# Designing a minibinder against UPF0175

Target sequence: MQSLIIEIPQEIVSQIKLPPKRAKQMIMEELVIRLYQQGIITSAQGSRLLSMDKPRFERFLAENEIPIHGEPDEVDIDIKNMEEIINGTINT

Starting binder: GPQVTEEELDEVMEKLADYVAEMLSIRLAGIKSKEIIQKAKQLVQQFKDELNEVKAIYDAGEKDAAKIKGLLFPVIRKYAVLAFELVREAAAQ

Computed backbone of the complex, before any changes:
Amino acid sequence: MQSLIIEIPQEIVSQIKLPPKRAKQMIMEELVIRLYQQGIITSAQGSRLLSMDKPRFERFLAENEIPIHGEPDEVDIDIKNMEEIINGTINT
Amino acid sequence: GPQVTEEELDEVMEKLADYVAEMLSIRLAGIKSKEIIQKAKQLVQQFKDELNEVKAIYDAGEKDAAKIKGLLFPVIRKYAVLAFELVREAAAQ
């Protein structure tokens, strides 16, 4: 199984008025948003594809007004995070 | 055993309420339903109300850290579930 490689013709790339690194990042962001909206990938997969942790990925979706699916692991993550708040603030 | 200070309890209550409010704001971004938005506001307020019940027990004299944490843990678990259920309800619309 190989990586998927997509080539955009050079004449089209030359007309994109963005720094190349930013253009590449924007293309990946739009791809991940579309795949997530279509239910093809999870938030765990989307966050890995963009090299974000899950809280950052959730904010990324919110900034783009993309509704979150509501995935079962959210409960355990939220419980863990709130337990860490309690234990980190009440230090005993 | 070790005791909770009032400052520690006030801080944890504020951080917990902020966590749930921010989490719902993020996960419900883009939802336009006035019913869902109102339910989210009510859920945050209900969470704060239950945290204030723990504060009332503390003010009445229960300051033991293990006992206070034992009161907080069921509340955060309850509201983690309720928040998830609201996000699922919103996604189903």

All structures and binding outcomes here come from computer prediction, not measurement.

## Trial 1: Lys48→Glu/Ile76→Met

Q: Binder Lys48, in helix 2, has no steady target contact, while Ile76, in helix 3, packs against target Met82, Glu83 and Ile86. What's the predicted verdict on Lys48→Glu/Ile76→Met?

A: Neutral, with binding about unchanged, so the starting design remains the incumbent, the best so far. Glu48 also stays off the target. Met76 keeps the old contacts and adds target Ile79, to no evident benefit.

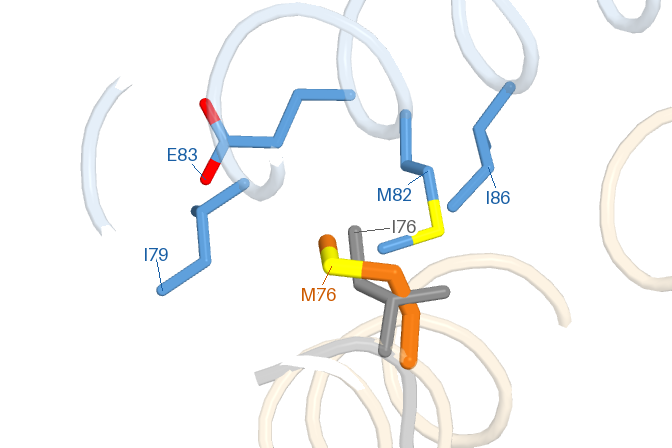
Ile76→Met by target Ile79, Met82, Glu83 and Ile86, with the old side chain gray, the new one orange and target residues blue. Only one of the repeated predictions is pictured each time, with dashes for its possible hydrogen bonds; the description keeps to bonds found in a majority of the models.

## Trial 2: Arg77→Leu/Ala80→Arg

Q: Both helix 3 residues touch target Ile79, and Arg77 forms a salt bridge with target Glu83. Would Arg77→Leu/Ala80→Arg be expected to raise or lower binding?

A: Lower it, most likely. Both new residues still touch Ile79, but the Glu83 bridge goes, as does binder Arg27's bridge to target Glu74. A long, charged arginine may fit poorly beside hydrophobic Ile79.

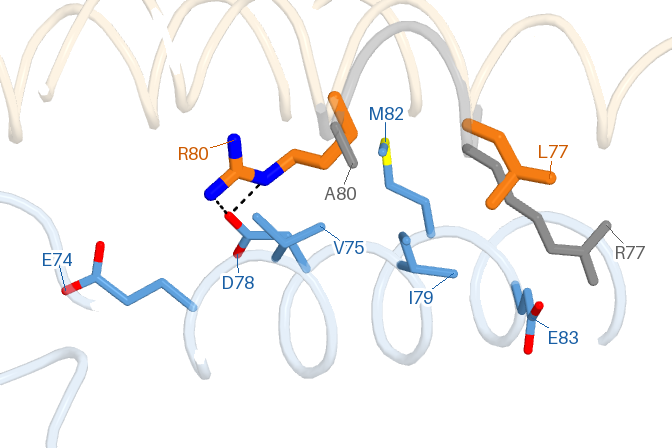
Arg77→Leu/Ala80→Arg near target Asp78, Ile79, Met82 and Glu83.

## Trial 3: Arg27→Glu/Ala91→Arg

Q: Arg27, in helix 1, bridges to target Glu58, Glu74 and Asp78 and touches Ile68. Ala91, in helix 3, touches target His69. Is Arg27→Glu/Ala91→Arg predicted to be favourable or unfavourable?

A: Favourable, and this becomes the incumbent. Glu27 packs against target Ala44 and bridges to Lys54. Binder Glu22 gains a bridge to target Arg48, and Ile26 trades target Glu58 and Arg59 for Ala44 and Arg48. Pairing acids with this basic patch plausibly outweighs the like charges now close together: Glu27 with target Glu74, and Arg91 with target Lys54. Neither replacement is tested alone.

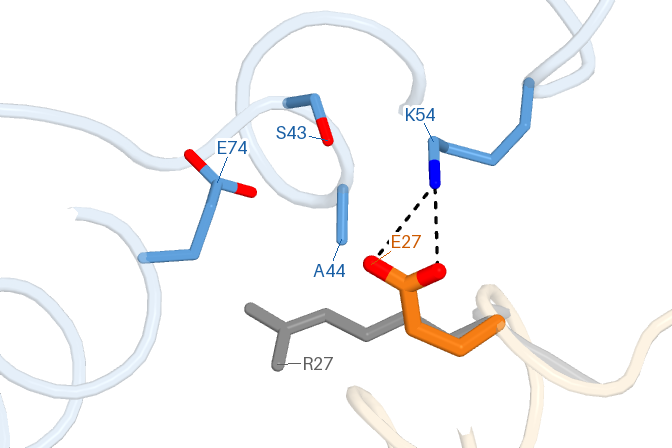
Arg27→Glu by target Ala44, Lys54 and Glu74, with the old binder laid onto the new pose.

## Trial 4: Tyr19→Trp/Ile26→Leu

Q: In helix 1, Tyr19 hydrogen-bonds to target Asp78 and Asn81 and packs against Met82 and Ile85. Ile26 touches target Ala44, Arg48 and Lys54. How does Tyr19→Trp/Ile26→Leu look for predicted binding?

A: Poor; binding deteriorates, and the incumbent stays. Trp19 retains much of the packing but, lacking tyrosine's hydroxyl, loses the hydrogen bonds. Leu26 reaches only Arg48, and binder Glu22 loses its bridge there. Either replacement could be responsible.

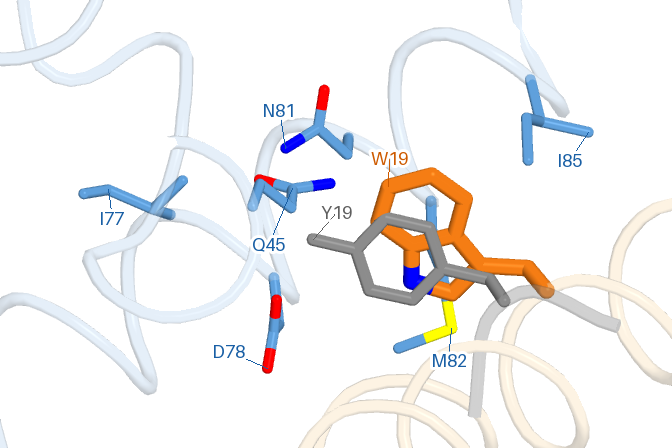
Tyr19→Trp beside target Asp78, Asn81, Met82 and Ile85.

## Trial 5: Glu27→Arg/Ile76→Met

Q: Binder Glu27 touches target Ala44 and bridges to Lys54, while Ile76 rests on target Met82 and Ile86. Predicted verdict on Glu27→Arg/Ile76→Met?

A: Detrimental. Arg27 bridges to target Asp78 instead, and binder Glu22 and Ile26 let go of target Arg48. Met76 adds target Ile79 and Glu83. Since methionine looked tolerable in trial 1, the charge reversal is the likelier cause.

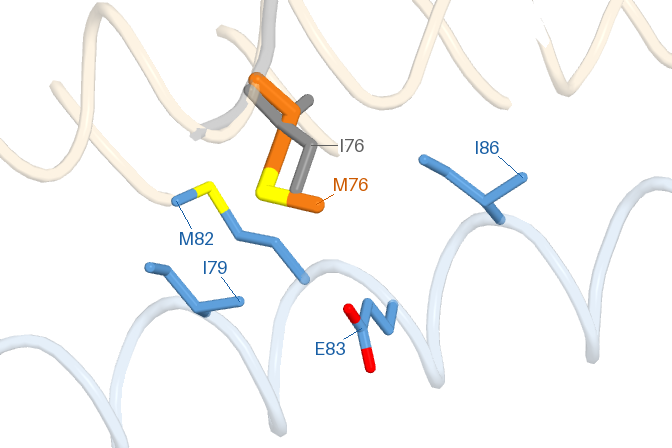
Ile76→Met by target Ile79, Met82, Glu83 and Ile86, with the old binder laid onto the new pose.

## Trial 6: Tyr19→Trp/Glu27→Arg

Q: Binder Tyr19 hydrogen-bonds to target Asp78 and Asn81, and Glu27 pairs with target Lys54. What's the predicted verdict on Tyr19→Trp/Glu27→Arg?

A: Unfavourable, with weaker binding. Trp19 packs without hydrogen bonding. Arg27 bridges to target Glu58 and Asp78, while the bridges to Lys54 and Arg48 disappear. The new charge pairs apparently cannot repay the combined losses.

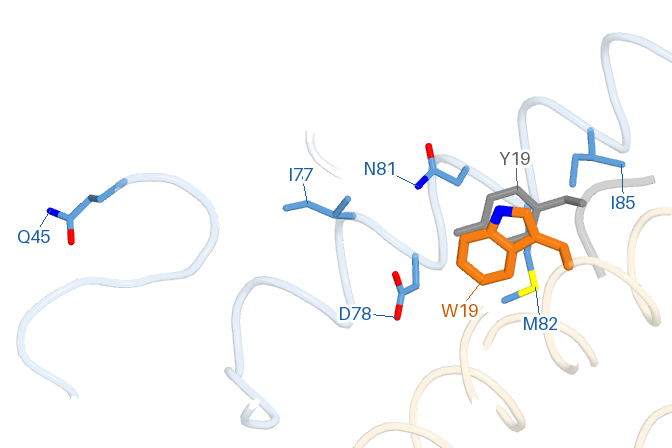
Tyr19→Trp next to target Asp78, Asn81, Met82 and Ile85.

## Trial 7: Tyr19→Trp/Ile76→Met

Q: From different helices, binder Tyr19 and Ile76 both touch target Met82. Relative to the incumbent, would Tyr19→Trp/Ile76→Met be expected to raise or lower binding?

A: Lower it, and by a lot. The complex cannot be modelled reliably, so there are no contacts to explain the drop. Reshaping both side chains around Met82 may be too disruptive.

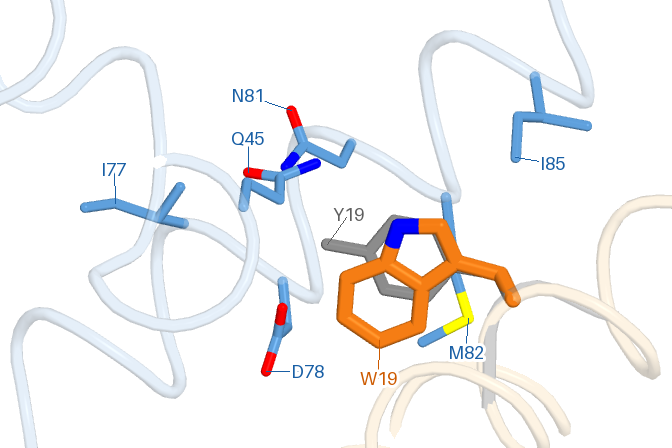
Tyr19→Trp by target Asp78, Asn81, Met82 and Ile85, with the variant laid onto the earlier design's pose.

## Trial 8: Leu16→Met/Phe47→Lys

Q: Leu16, in helix 1, packs against target Met82, Ile85 and Ile86. Phe47, in helix 2, only grazes Met82. Is Leu16→Met/Phe47→Lys predicted to be favourable or unfavourable?

A: Neither; it looks neutral, and the incumbent stays. Met16 keeps leucine's partners and Lys47 remains peripheral, though neighbouring binder residues lose some packing. A flexible hydrophobic side chain seems an adequate substitute at 16.

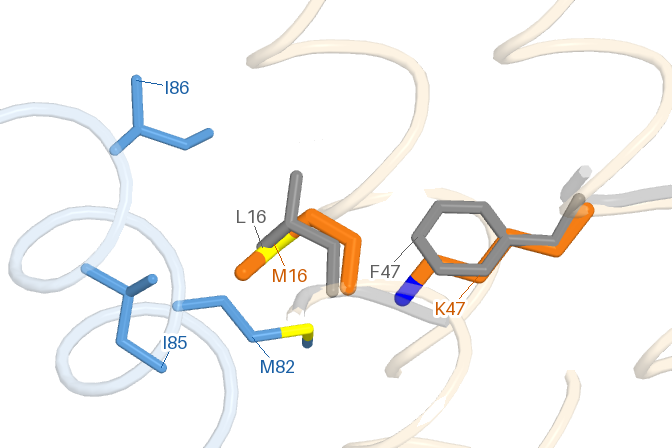
Leu16→Met/Phe47→Lys near target Met82, Ile85 and Ile86.

## Trial 9: Val12→Ala/Arg77→Glu

Q: Val12, in helix 1, touches target Ile85, Ile86 and Thr89. Binder Arg77 touches target Ile79 and bridges to Glu83. How does Val12→Ala/Arg77→Glu look for predicted binding?

A: Promising: binding improves, and this becomes the incumbent. Ala12 packs against target Thr89 and Ile90, perhaps letting the helices settle together more comfortably. Glu77 still touches Ile79 but puts a like charge near Glu83. The contacts do not clearly explain the gain, though they show that the Glu83 bridge is dispensable here.

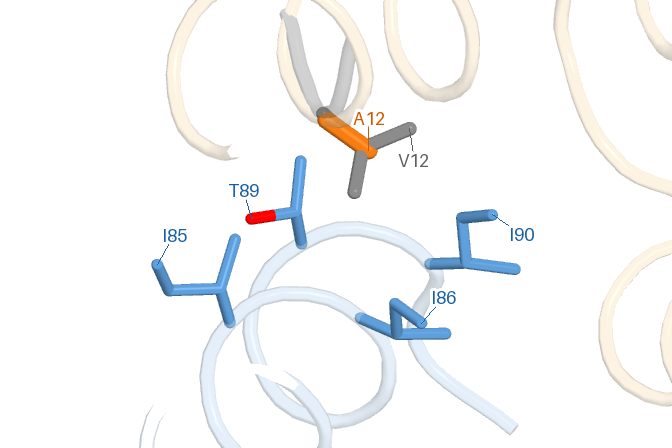
Val12→Ala beside target Ile85, Ile86, Thr89 and Ile90.

## Trial 10: Tyr19→Trp/Ile76→Met

Q: In the new incumbent, Tyr19 still hydrogen-bonds to target Asp78 and Asn81, and Ile76 touches target Ile79, Met82 and Ile86. Predicted verdict on Tyr19→Trp/Ile76→Met here?

A: Strongly detrimental. Trp19 loses the hydrogen bonds and all contact with Asn81, while Met76 trades Ile79 for target Glu83. Every variant with Trp19 scores below its incumbent, which suggests that tyrosine's hydroxyl matters, although this replacement never comes alone.

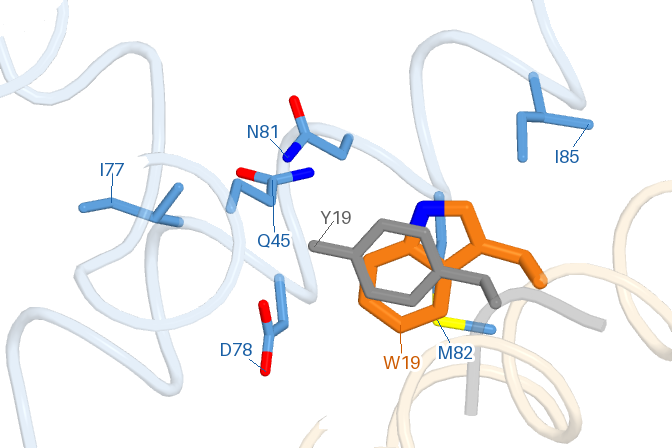
Tyr19→Trp facing target Asp78, Asn81, Met82 and Ile85.

## Trial 11: Ile26→Leu/Ile76→Met

Q: Binder Ile26 lies against target Ala44, Arg48 and Lys54, and Ile76 against target Ile79, Met82 and Ile86. What's the predicted verdict on Ile26→Leu/Ile76→Met?

A: Unfavourable, with weaker binding. Leu26 loses Lys54, and Met76 exchanges Ile86 for target Glu83. Both replacements are hydrophobic, so side-chain shape probably matters at one or both sites.

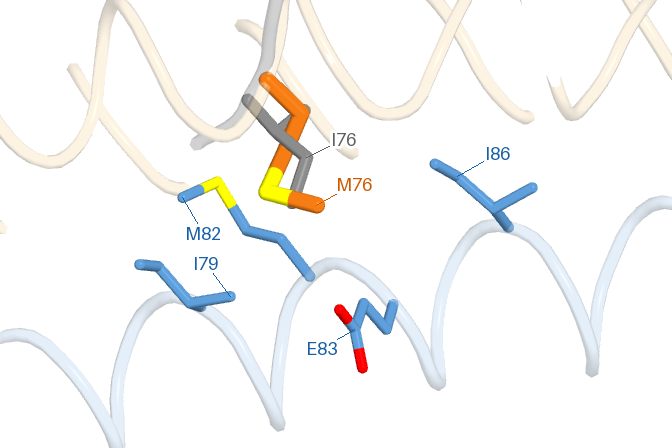
Ile76→Met among target Ile79, Met82, Glu83 and Ile86.

## Trial 12: Glu85→Leu/Arg88→Gln

Q: In helix 3, binder Glu85 has no steady target contact, while Arg88 bridges to target Glu71. Would Glu85→Leu/Arg88→Gln be expected to raise or lower binding?

A: Lower it, most likely. Neither new residue holds on to the target, and binder Glu22 also loses target Arg48. Removing the positive charge opposite Glu71 is a plausible cause.

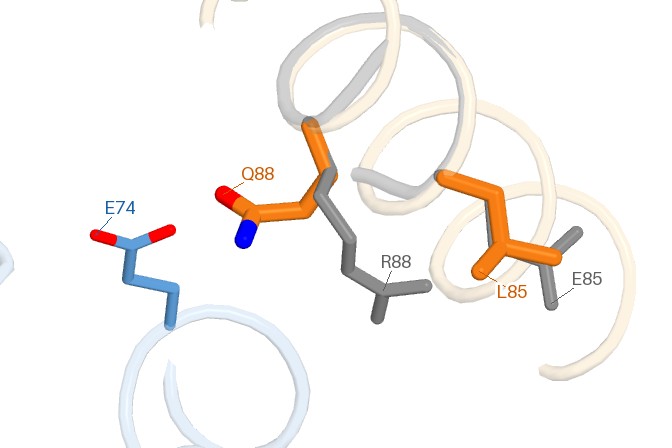
Glu85→Leu/Arg88→Gln with target Glu74, the old binder laid onto the new pose.

## Trial 13: Lys15→Gln/Arg88→Asn

Q: Lys15, in helix 1, packs against target Ile85, and binder Arg88 pairs with target Glu71. Is Lys15→Gln/Arg88→Asn predicted to be favourable or unfavourable?

A: Unfavourable. Gln15 still touches Ile85, but binder Glu11 and Ala12 lose target Thr89. Asn88 hydrogen-bonds to Glu71, which may be a poor substitute for a salt bridge.

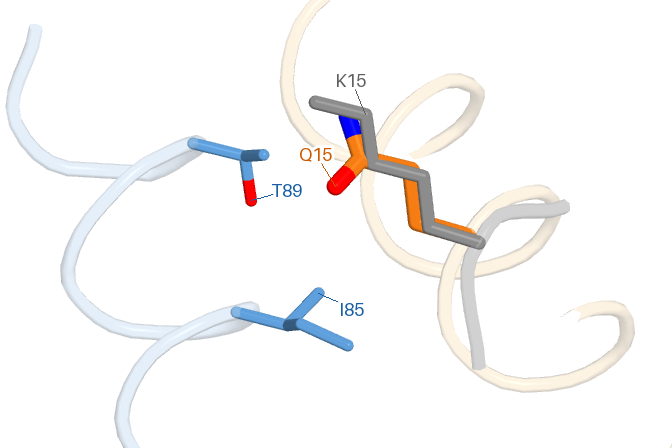
Lys15→Gln near target Ile85 and Thr89.

## Trial 14: Glu11→Leu/Ala80→Phe

Q: Glu11, in helix 1, touches target Thr89, and binder Ala80 touches target Ile79. How does Glu11→Leu/Ala80→Phe look for predicted binding?

A: Very poor; binding deteriorates sharply. Leu11 keeps Thr89, and Phe80 spreads across target Val75, Asp78, Ile79 and Met82. However, binder Ile76 loses Ile79, and Phe84 loses target Glu74. Together with trial 2, this suggests that a large residue at 80 crowds the interface.

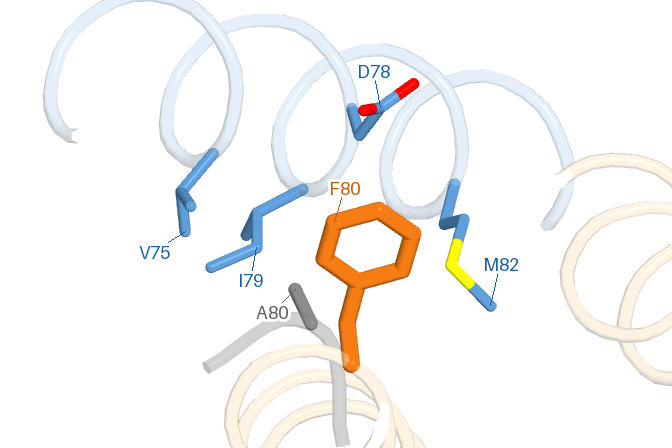
Ala80→Phe against target Val75, Asp78, Ile79 and Met82.

## Trial 15: Glu22→Arg/Glu27→Met

Q: In helix 1, Glu22 and Glu27 bridge to target Arg48 and Lys54, respectively. Predicted verdict on Glu22→Arg/Glu27→Met?

A: Strongly detrimental. The binder shifts, Arg22 finds no steady partner, and Met27 only brushes target Glu74. Binder Ile26 also leaves target Ala44 and Arg48. Without its acids, this end of helix 1 seems to lose its hold on the basic patch.

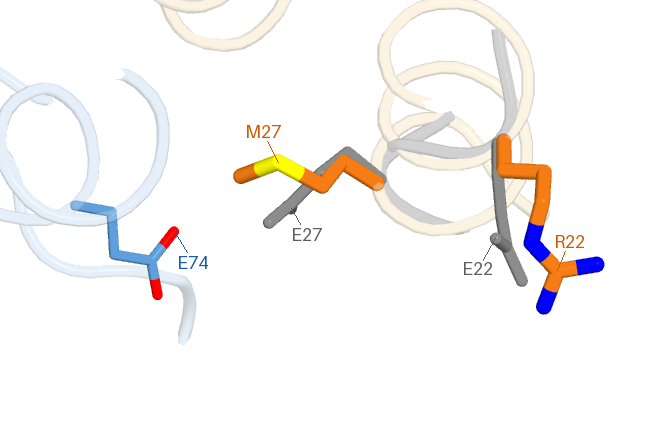
Glu22→Arg/Glu27→Met with target Glu74, the old binder laid onto the new pose.

## Trial 16: Lys15→Glu/Lys69→Glu

Q: Binder Lys15 touches target Ile85. Lys69, in helix 3, packs against target Ile86 and Ile90 and hydrogen-bonds to Asn87 and the Ile90 backbone. What's the predicted verdict on Lys15→Glu/Lys69→Glu?

A: Very unfavourable, with much weaker binding. Glu15 keeps Ile85, but Glu69 retains only Ile86. Glutamate is shorter than lysine and cannot donate hydrogen bonds when charged, making position 69 the likelier cause.

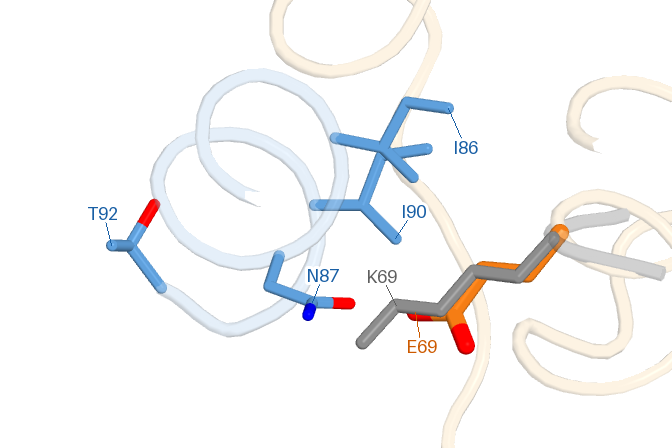
Lys69→Glu by target Ile86, Asn87, Ile90 and Thr92.

## Trial 17: Leu16→Asp/Glu22→Tyr

Q: Binder Leu16 sits against target Met82, Ile85 and Ile86, and Glu22 bridges to target Arg48. Would Leu16→Asp/Glu22→Tyr be expected to raise or lower binding?

A: Most likely lower it a great deal. Asp16 loses Ile86 and puts a charge on a hydrophobic surface, probably a costly place for one. Tyr22 touches Arg48 but cannot form the bridge, so both replacements may contribute.

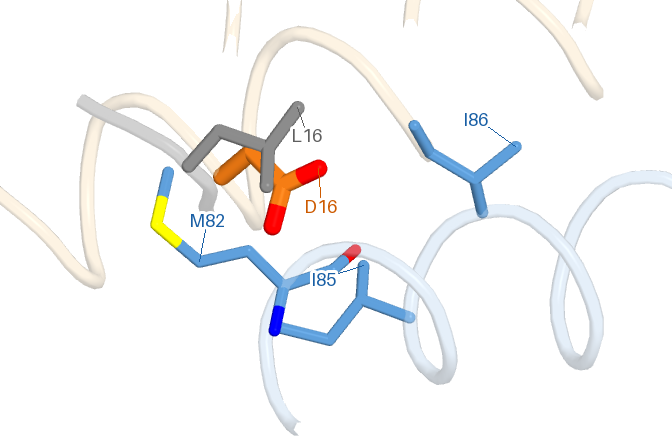
Leu16→Asp beside target Met82, Ile85 and Ile86.

## Trial 18: Val4→Ala/Glu27→Arg

Q: Val4, in the binder's opening loop, touches target Ile90, while Glu27 packs against target Ala44 and bridges to Lys54. Is Val4→Ala/Glu27→Arg predicted to be favourable or unfavourable?

A: Unfavourable. Ala4 hardly reaches Ile90. Arg27 bridges to target Glu74 and Asp78, and binder Glu22 again loses target Arg48. That recurring loss suggests arginine draws this region away from the basic patch.

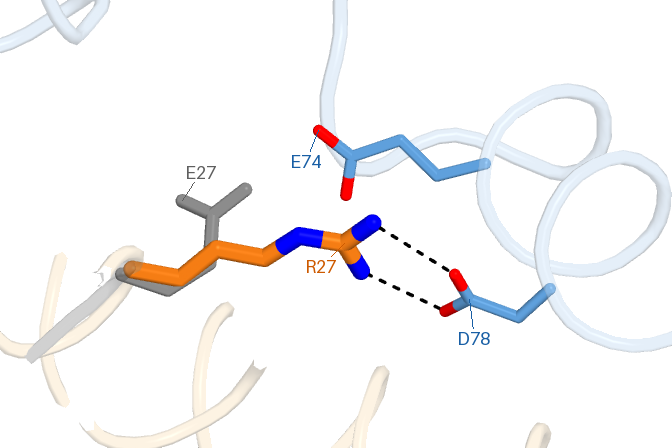
Glu27→Arg by target Glu74 and Asp78, with the old binder laid onto the new pose.

## Trial 19: Leu16→Ile/Lys69→Leu

Q: Binder Leu16 and Lys69 both touch target Ile86, and Lys69 hydrogen-bonds to target Asn87 and the Ile90 backbone. How does Leu16→Ile/Lys69→Leu look for predicted binding?

A: Very poor; binding deteriorates sharply, and no trustworthy complex emerges to show why. Leucine cannot make lysine's side-chain hydrogen bonds, which fits trial 16, but isoleucine's different branching at position 16 could also hurt.

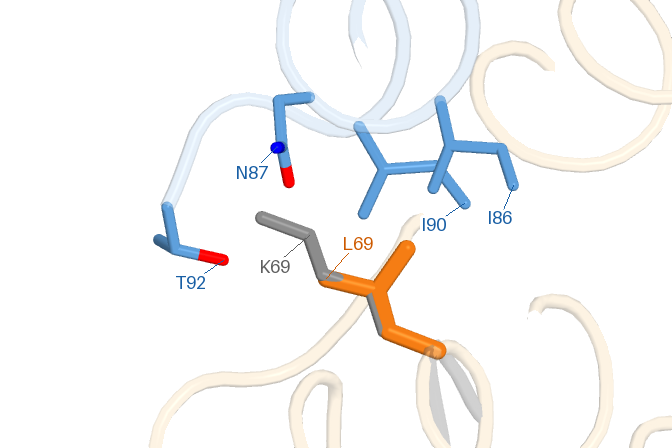
Lys69→Leu by target Ile86, Asn87, Ile90 and Thr92, with the variant laid onto the earlier design's pose.

## The resulting design

The best design comes from trial 9 and carries Val12→Ala/Arg27→Glu/Arg77→Glu/Ala91→Arg. It is predicted to bind far better than the starting design, and its interface is modelled with confidence.

Its sequence: GPQVTEEELDEAMEKLADYVAEMLSIELAGIKSKEIIQKAKQLVQQFKDELNEVKAIYDAGEKDAAKIKGLLFPVIEKYAVLAFELVREARAQ

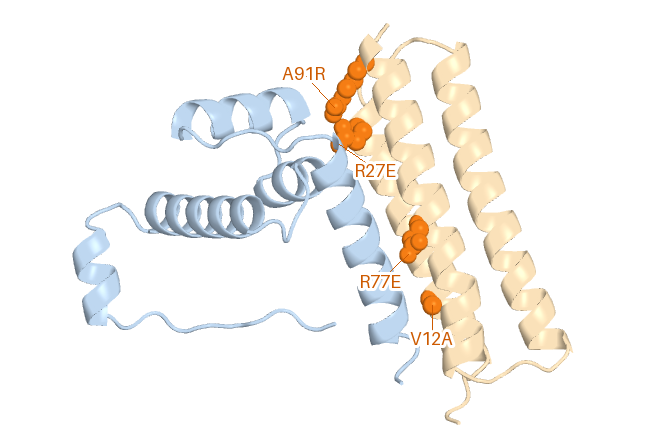
The whole final complex, with the target pale blue, the binder pale orange and the side chains that differ from the start shown as orange spheres.

## What this target wants from a binder

The predictions favour two binder helices cradling the hydrophobic face formed by target Ile79, Met82, Ile85, Ile86 and Ile90. Binder Leu16 and Ile76 pack here, as do Val20, Leu72 and Phe73, which are never varied. Methionine looks tolerable at 16, and small alanines appear to suit 12 and 80.

Around this core, the predictions favour specific polar partners: binder Tyr19 for target Asp78 and Asn81, Lys69 for target Asn87 and the Ile90 backbone, and Arg88 for target Glu71. They also favour glutamates at 22 and 27 facing target Arg48 and Lys54, with binder Ile26 packed alongside.

They disfavour tryptophan at 19, a charge at 16, bulk at 80, loss of the acids at 22 and 27, and loss of the basic residues at 69 and 88. Methionine at 76 brings no predicted gain, and extra contacts alone are no guarantee of one. Because replacements always come in pairs, these preferences for individual positions remain inferences.